Target, the peptidase M15A C-terminal domain-containing protein of a prokaryotic dsDNA virus (possibly one domain of it): MTVQYKHFLLSEFDSPDLPGSGAKYMNRDFLNMLDLAADICKLQFIIVEGYRTKKQNYRLSGASNNSHLVGRAVVLECKNANKRYKMIAALLESGFTRIGIGRDQKTIYCDNDNLKPDMIWLY

Starting binder, a nanobody: QVQLVESGGGLVQPGGSLRLSCAASRSLDYLYATGWYRQAPGKERESVASHPPFEPINYADSVKGRFTISRDNAKNTVYLQMNSLKPEDTAVYYCTTLRLKSTDQSWGQGTQVTVSS

Structure prediction before any mutation:
Amino acid sequence: MTVQYKHFLLSEFDSPDLPGSGAKYMNRDFLNMLDLAADICKLQFIIVEGYRTKKQNYRLSGASNNSHLVGRAVVLECKNANKRYKMIAALLESGFTRIGIGRDQKTIYCDNDNLKPDMIWLY
Amino acid sequence: QVQLVESGGGLVQPGGSLRLSCAASRSLDYLYATGWYRQAPGKERESVASHPPFEPINYADSVKGRFTISRDNAKNTVYLQMNSLKPEDTAVYYCTTLRLKSTDQSWGQGTQVTVSS
Repeated sequence: MTVQYKHFLLSEFDSPDLPGSGAKYMNRDFLNMLDLAADICKLQFIIVEGYRTKKQNYRLSGASNNSHLVGRAVVLECKNANKRYKMIAALLESGFTRIGIGRDQKTIYCDNDNLKPDMIWLY
Repeated sequence: QVQLVESGGGLVQPGGSLRLSCAASRSLDYLYATGWYRQAPGKERESVASHPPFEPINYADSVKGRFTISRDNAKNTVYLQMNSLKPEDTAVYYCTTLRLKSTDQSWGQGTQVTVSS
């Protein structure tokens, strides 16, 4: 079966230690929401990080409950203030309620992890 | 693979301070996790301080409030500031890096820290 998204290749979400993991483990509702957001803002999203295996998470010293482990999170490149506004507006319109903004002004994080509270924060 | 060289270790009295440096062979952009581990004689290597990308810094409980990890991207250097040193901090200290989207973790050769009267 072929799953197609308008704005993404599933391999862009792979954990580096597991080729094909983006296709296997990224949550489909998450991907549909992200694809819609990219379509709304008419910007190409550059995927910095998608799915993360437990092994890779341990190597990175990442939190044990992070939403990358369940395929419900992404880090996107975002180095321009105007693009940041457009991306955040589109993410909210497509249904995301959890958005992180990098203090280094280079990335945006979002997830659709329904077990966690709605928030926008700086990281 | 990034090559890492630690420096700044030595002999220090209890209560003293040391600053360890870890020079990297290439630029450490914002995608690098960085960290410090230590190994005392006869013990397992343990994490001391770590800073994953996009996540808070973690410290071992035994060093919280005394040690601070930091980095200077212009100098491609990671630091560990060690204050209020105790004899139990005696160990070889290693720095490590891993770039996001890589499995190729890099380690330094280590620098000896000895805290003794």

The site includes the target's helical Q56, R59 and L60, strand residues V75, T107, Y109, W121 and Y123, and loop residues such as P16, D17, V48, E49, R52 and S61 to A63. Numbering is sequential along each chain, with no antibody scheme.

Nothing here is measured: the structures are computed, and each effect on binding is judged from the predicted interface. Every mutant is made from and compared with the reference, the best design so far.

## Mutant 1

Q: What do L100F and Q105I do in CDR3?

A: They are predicted to destabilize the complex severely, leaving no reliable pose. Binder L100 normally rests against target V48, E49 and L60, while Q105 only grazes target R59. An aromatic ring may be too bulky here, though neither edit is tested alone.

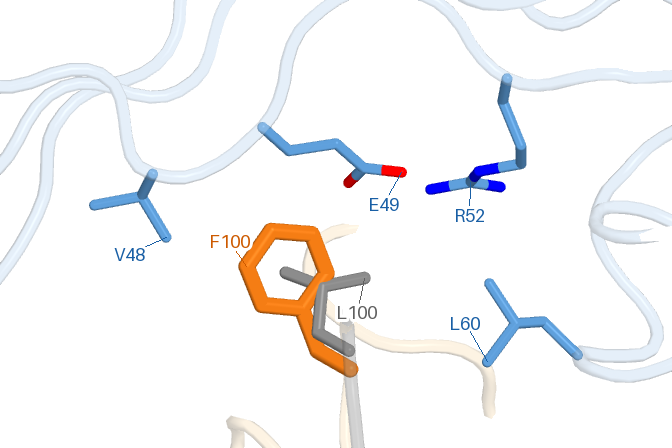
L100F near target V48, E49, R52 and L60, with the old side chain gray, the new one orange and target residues blue. Throughout, dashed lines are the polar contacts of just the one model drawn; only those that persist from model to model count as bonds in the text.

## Mutant 2

Q: How do F54V in CDR2 and K101G in CDR3 fare?

A: They come out ahead in the prediction and are kept. Position 54 trades target V75 and T107 for Y109, retaining Y123, so valine may suit these aromatic rings. Glycine removes a lysine that only brushes the target. Either edit could be responsible.

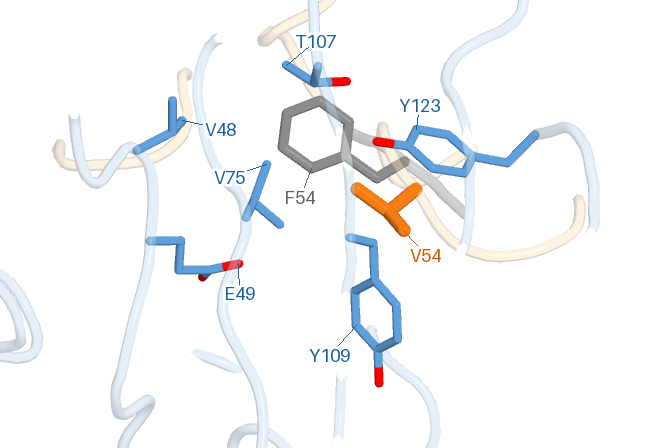
F54V near target V75, T107, Y109 and Y123.

## Mutant 3

Q: What about L100V alone?

A: Predicted affinity is higher, and this becomes the reference. Valine meets the same target residues as leucine: V48, E49 and L60. The contacts leave the gain unexplained, but a shorter, β-branched side chain may fit more easily.

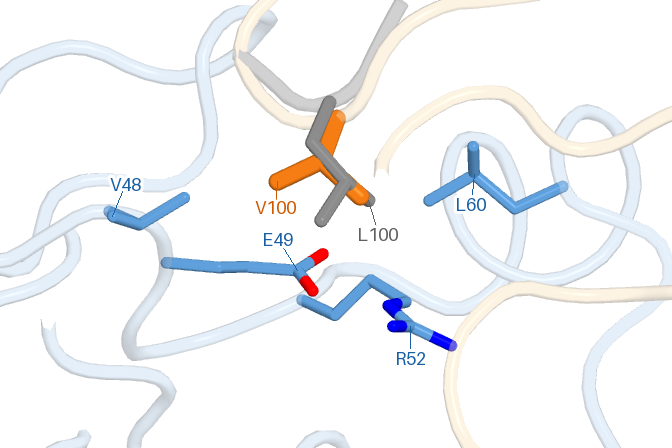
L100V near target V48, E49, R52 and L60.

## Mutant 4

Q: What follows from L98V and S102R in CDR3?

A: The predicted effect is positive, and both carry forward. Position 98 still lies against target R59 and L60, and the backbone of 102 still hydrogen-bonds to target Q56. No new contact accounts for the improvement.

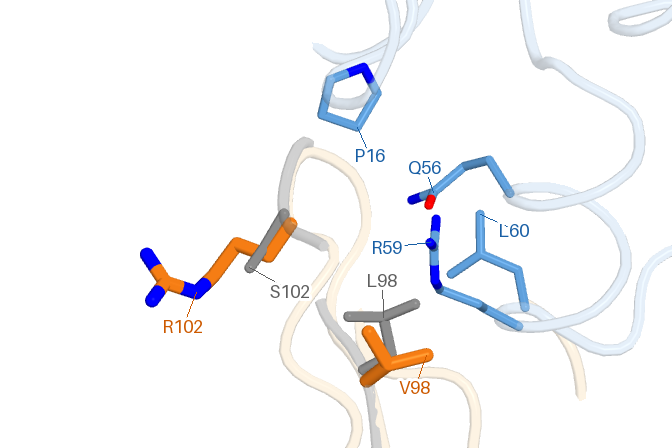
L98V and S102R near target P16, Q56, R59 and L60.

## Mutant 5

Q: How does the complex respond to E55I and T103F?

A: Predicted affinity is far lower, with no dependable structure. Binder E55 normally forms a salt bridge with target R52 and hydrogen bonds to N66 and the A63 backbone, all impossible for an isoleucine side chain. Phenylalanine may also crowd target P16, D17 and R59, where T103 sits.

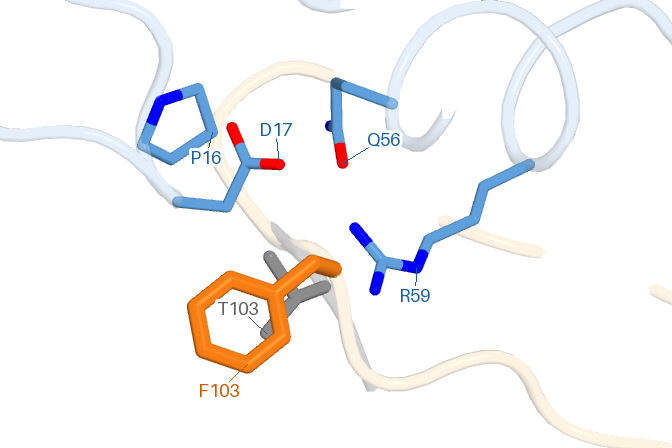
T103F near target P16, D17, Q56 and R59.

## Mutant 6

Q: And E55Q with R102I?

A: This pair comes out far behind in the prediction. Glutamine keeps both hydrogen bonds but loses the salt bridge to target R52 and the packing against G62 and A63. I102 retains its backbone bond, so the missing charge is the likelier cause.

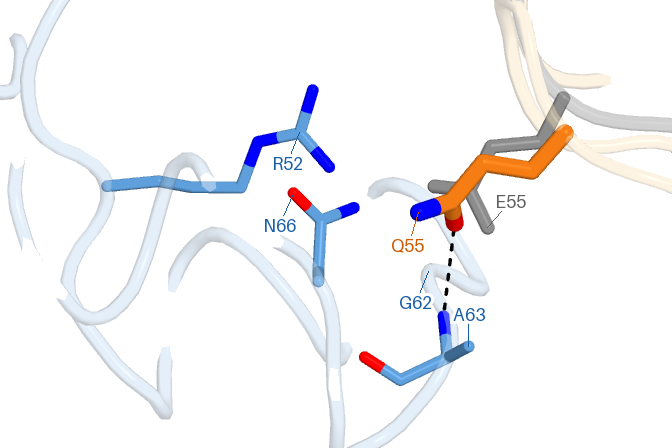
E55Q near target R52, G62, A63 and N66.

## Mutant 7

Q: What does P52N do in CDR2?

A: It is predicted to be strongly deleterious. Asparagine swaps packing against target S61 for a hydrogen bond to target R52. Binder V54 and Q105 gain contacts, but P53 and V100 both lose target L60. Proline's rigidity may hold the loop in place.

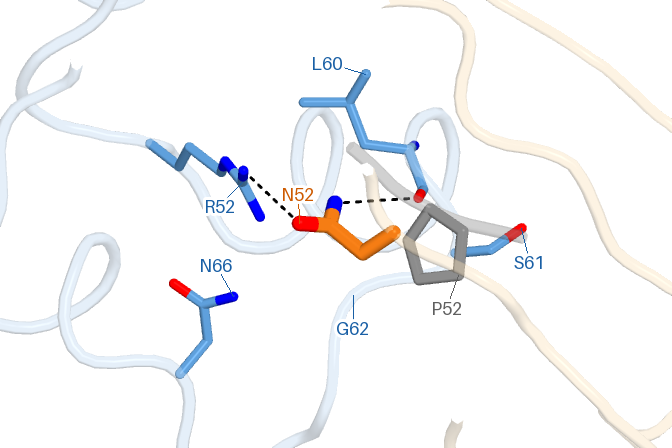
P52N near target R52, L60, S61, G62 and N66.

## Mutant 8

Q: What if V98L and G101K restore two starting residues?

A: The predicted effect is negative. Leucine keeps target R59 and L60, lysine reaches target V48, and binder P52 adds target G62. These extra contacts do not explain the loss; smaller residues may simply suit this loop.

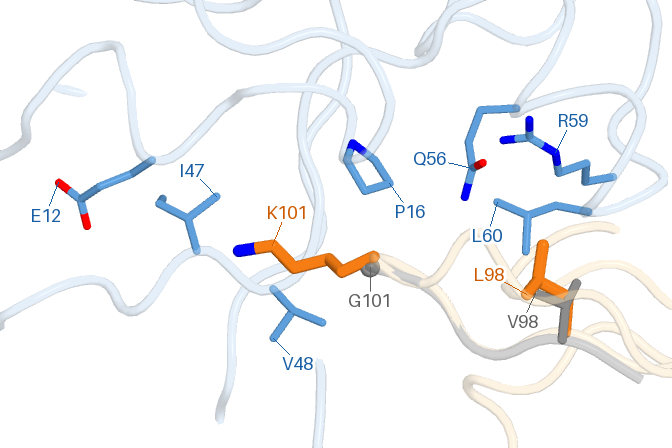
V98L and G101K near target P16, V48, R59 and L60.

## Mutant 9

Q: How does T103N fare by itself?

A: Predicted affinity drops sharply. Threonine nestles against target P16, D17 and R59, whereas asparagine only skims them, and binder Q105 settling against R59 does not compensate. Threonine's branched shape and methyl group probably provide the fit.

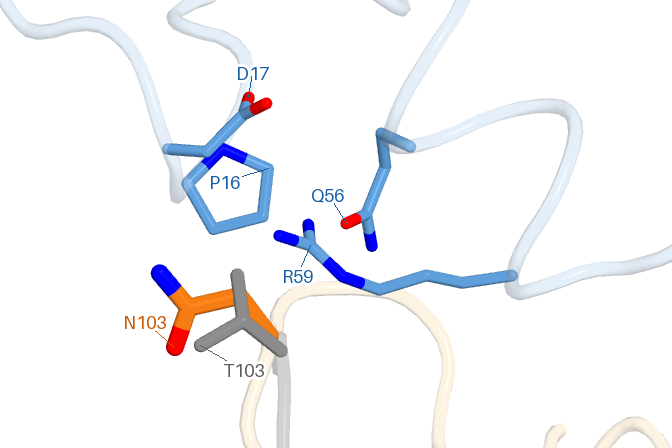
T103N near target P16, D17, Q56 and R59.

## Mutant 10

Q: What comes of V54F with T103E?

A: The mutant falls behind in the prediction. Phenylalanine exchanges target Y109 for V75. Glutamate keeps threonine's partners and adds a salt bridge to target R59. The reversal at 54 or an acid near target D17 may outweigh that bridge.

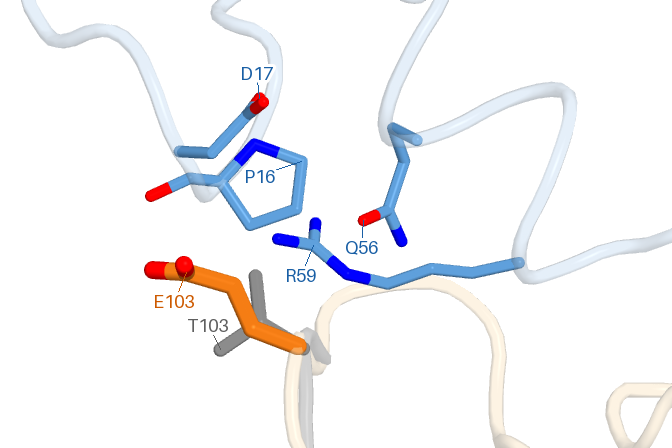
T103E near target P16, D17, Q56 and R59.

## Mutant 11

Q: What do Y32H and A33S do in CDR1?

A: They are predicted to be beneficial and join the reference. Serine stays against target L60, and its hydroxyl adds a hydrogen bond to that residue's backbone. This plausibly explains the gain, though position 32, which makes no lasting target contact, could help indirectly.

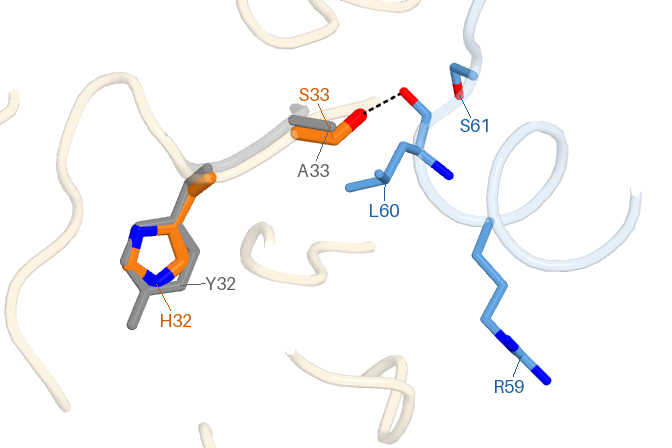
A33S and Y32H, with target R59, L60 and S61.

## Mutant 12

Q: How about S50T in CDR2 with R102Y?

A: The pair is predicted to be neutral, so the reference stands. Threonine sits closer against target S61, and binder V54 picks up target W121. Tyrosine keeps the bond to target Q56, as befits a contact made through the backbone.

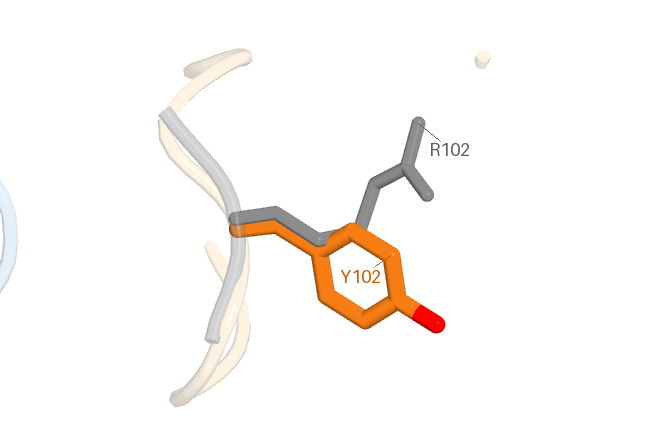
R102Y, with no target residue close enough to draw.

## Mutant 13

Q: What happens with S33D and S50L?

A: They are predicted to destabilize the complex. Aspartate hydrogen-bonds to target S61 instead of the L60 backbone, and leucine also presses against S61. Losing serine's bond, or burying a charge beside L60, may be the cost.

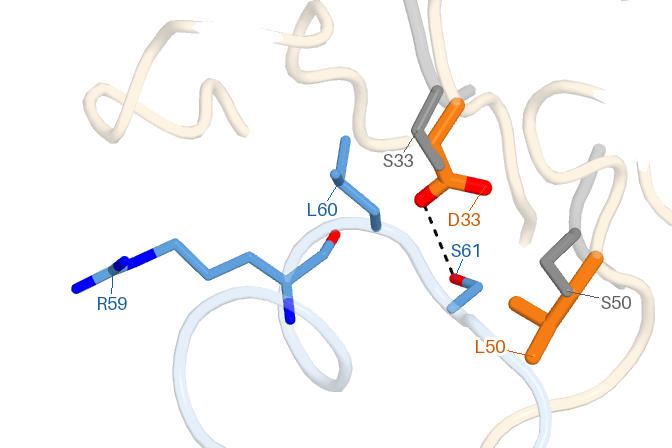
S33D and S50L near target R59, L60 and S61.

## Mutant 14

Q: What is the effect of R102K and T103S?

A: Predicted affinity is lower. Lysine preserves the backbone bond, but serine keeps only target P16, losing D17 and R59. Despite added packing by binder V54 and Q105, threonine's methyl group seems to be missed.

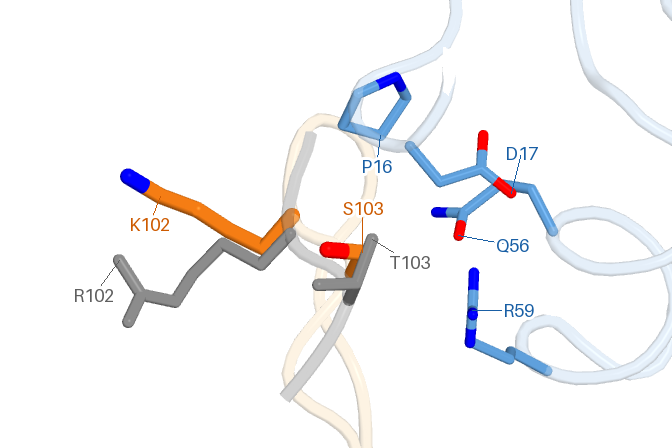
T103S and R102K near target P16, D17, Q56 and R59.

## Mutant 15

Q: Where do G101V and T103D lead?

A: The predicted effect is strongly negative, and no credible pose emerges. Valine restricts the backbone where glycine is flexible, and aspartate replaces threonine with a negative charge near target D17. Either could upset CDR3.

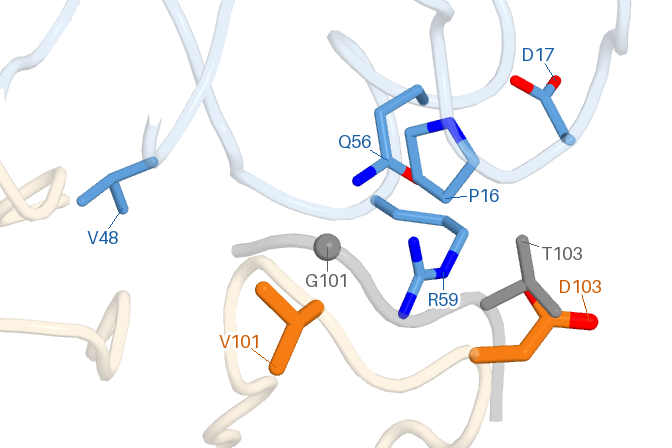
T103D and G101V near target P16, D17, V48 and R59.

## Mutant 16

Q: How do G101R and R102T compare with the reference?

A: They come out behind in the prediction. Arginine only grazes target P16, I47 and V48, while binder V100 loses its hold on V48. T102 keeps the backbone bond, suggesting that a side chain at 101 disturbs its neighbor.

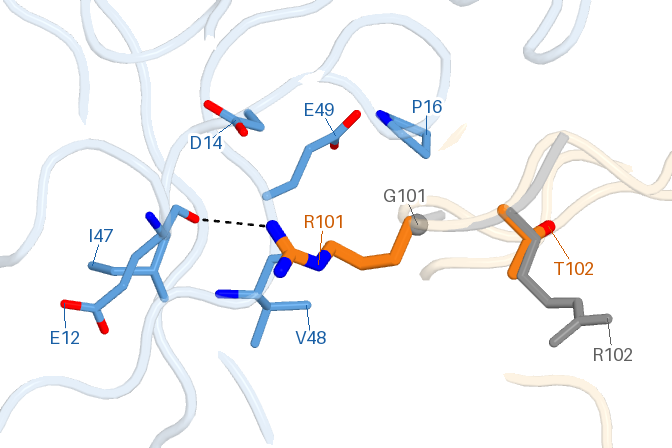
G101R and R102T near target P16, I47, V48 and E49.

## Mutant 17

Q: What do P53I and V100D change?

A: They are predicted to be highly deleterious, with no trustworthy pose. Both original residues lean on target L60. Aspartate would put a charge against this nonpolar surface and beside target E49, while losing proline may loosen CDR2.

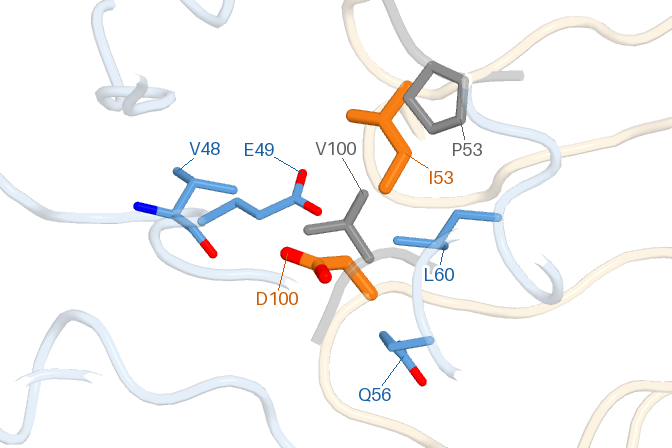
V100D and P53I near target V48, E49, Q56 and L60.

## Mutant 18

Q: What about S50R with E55Y?

A: Predicted affinity is much lower, and the binder cannot be placed reliably. Tyrosine cannot replace the salt bridge to target R52, and arginine brings bulk and like charge to the same area. Both may contribute.

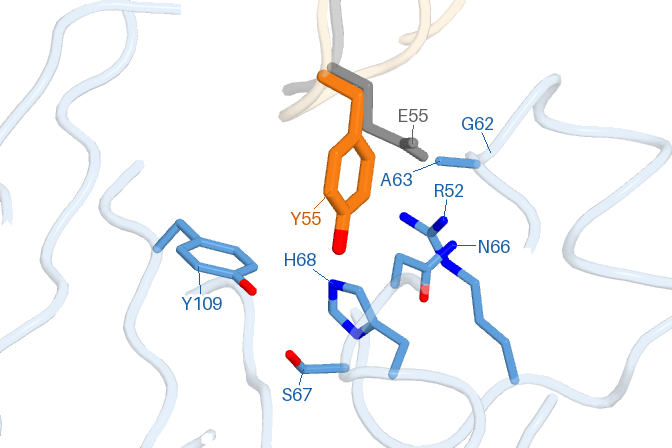
E55Y near target R52, G62, A63, N66 and H68.

## Mutant 19

Q: How do L31I and S33T fare in CDR1?

A: They come out far behind in the prediction. Threonine keeps serine's contacts, but binder positions 31 and 100 both lose target V48. Binder Y30 gains contacts with target R103 and D104, while binder D29 nears the like-charged D104. The β-branched side chains may shift the loop.

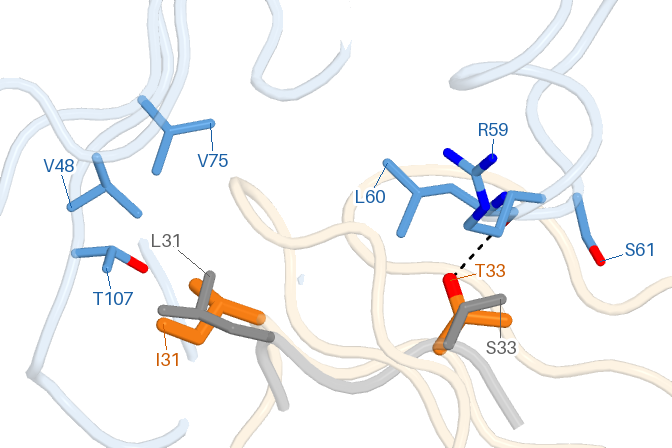
L31I and S33T near target V48, L60, S61 and T107.

## The final design

The best design is mutant 11: QVQLVESGGGLVQPGGSLRLSCAASRSLDYLHSTGWYRQAPGKERESVASHPPVEPINYADSVKGRFTISRDNAKNTVYLQMNSLKPEDTAVYYCTTVRVGRTDQSWGQGTQVTVSS

It carries Y32H, A33S, F54V, L98V, L100V, K101G and S102R. Its modelled interface is confident, and it comes out far ahead of the start in the prediction.

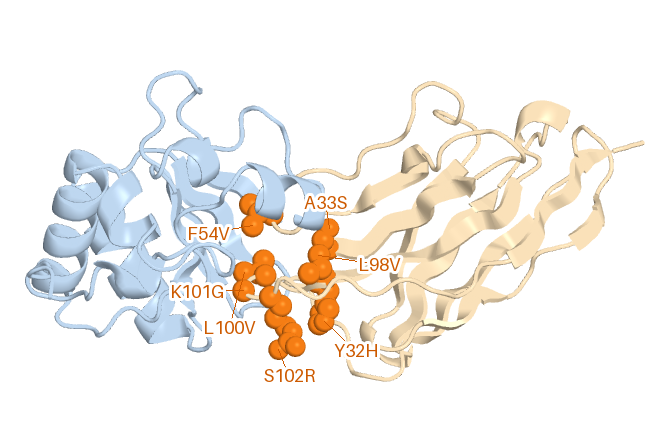
The final complex, with the target pale blue, the binder pale orange and changed side chains as orange spheres.

## What this target wants

The predictions favor compact nonpolar residues around target L60 and V48: binder P53, V98 and V100, supported by L31 and by P52 against target S61. They also favor V54 against target Y109 and Y123, a small glycine at 101, and S33 bonding to the target L60 backbone. Binder E55 supplies a negative charge for target R52, and T103 fits against target P16, D17 and R59. Position 102 binds through its backbone and appears more tolerant.

They disfavor removing the charge at 55, replacing P52 or T103, adding a side chain at 101, and placing bulk or charge at 100. Extra contacts alone are no guide to predicted affinity. Only L100V, P52N and T103N are tested singly, so the other preferences are inferred from paired edits and modelled contacts.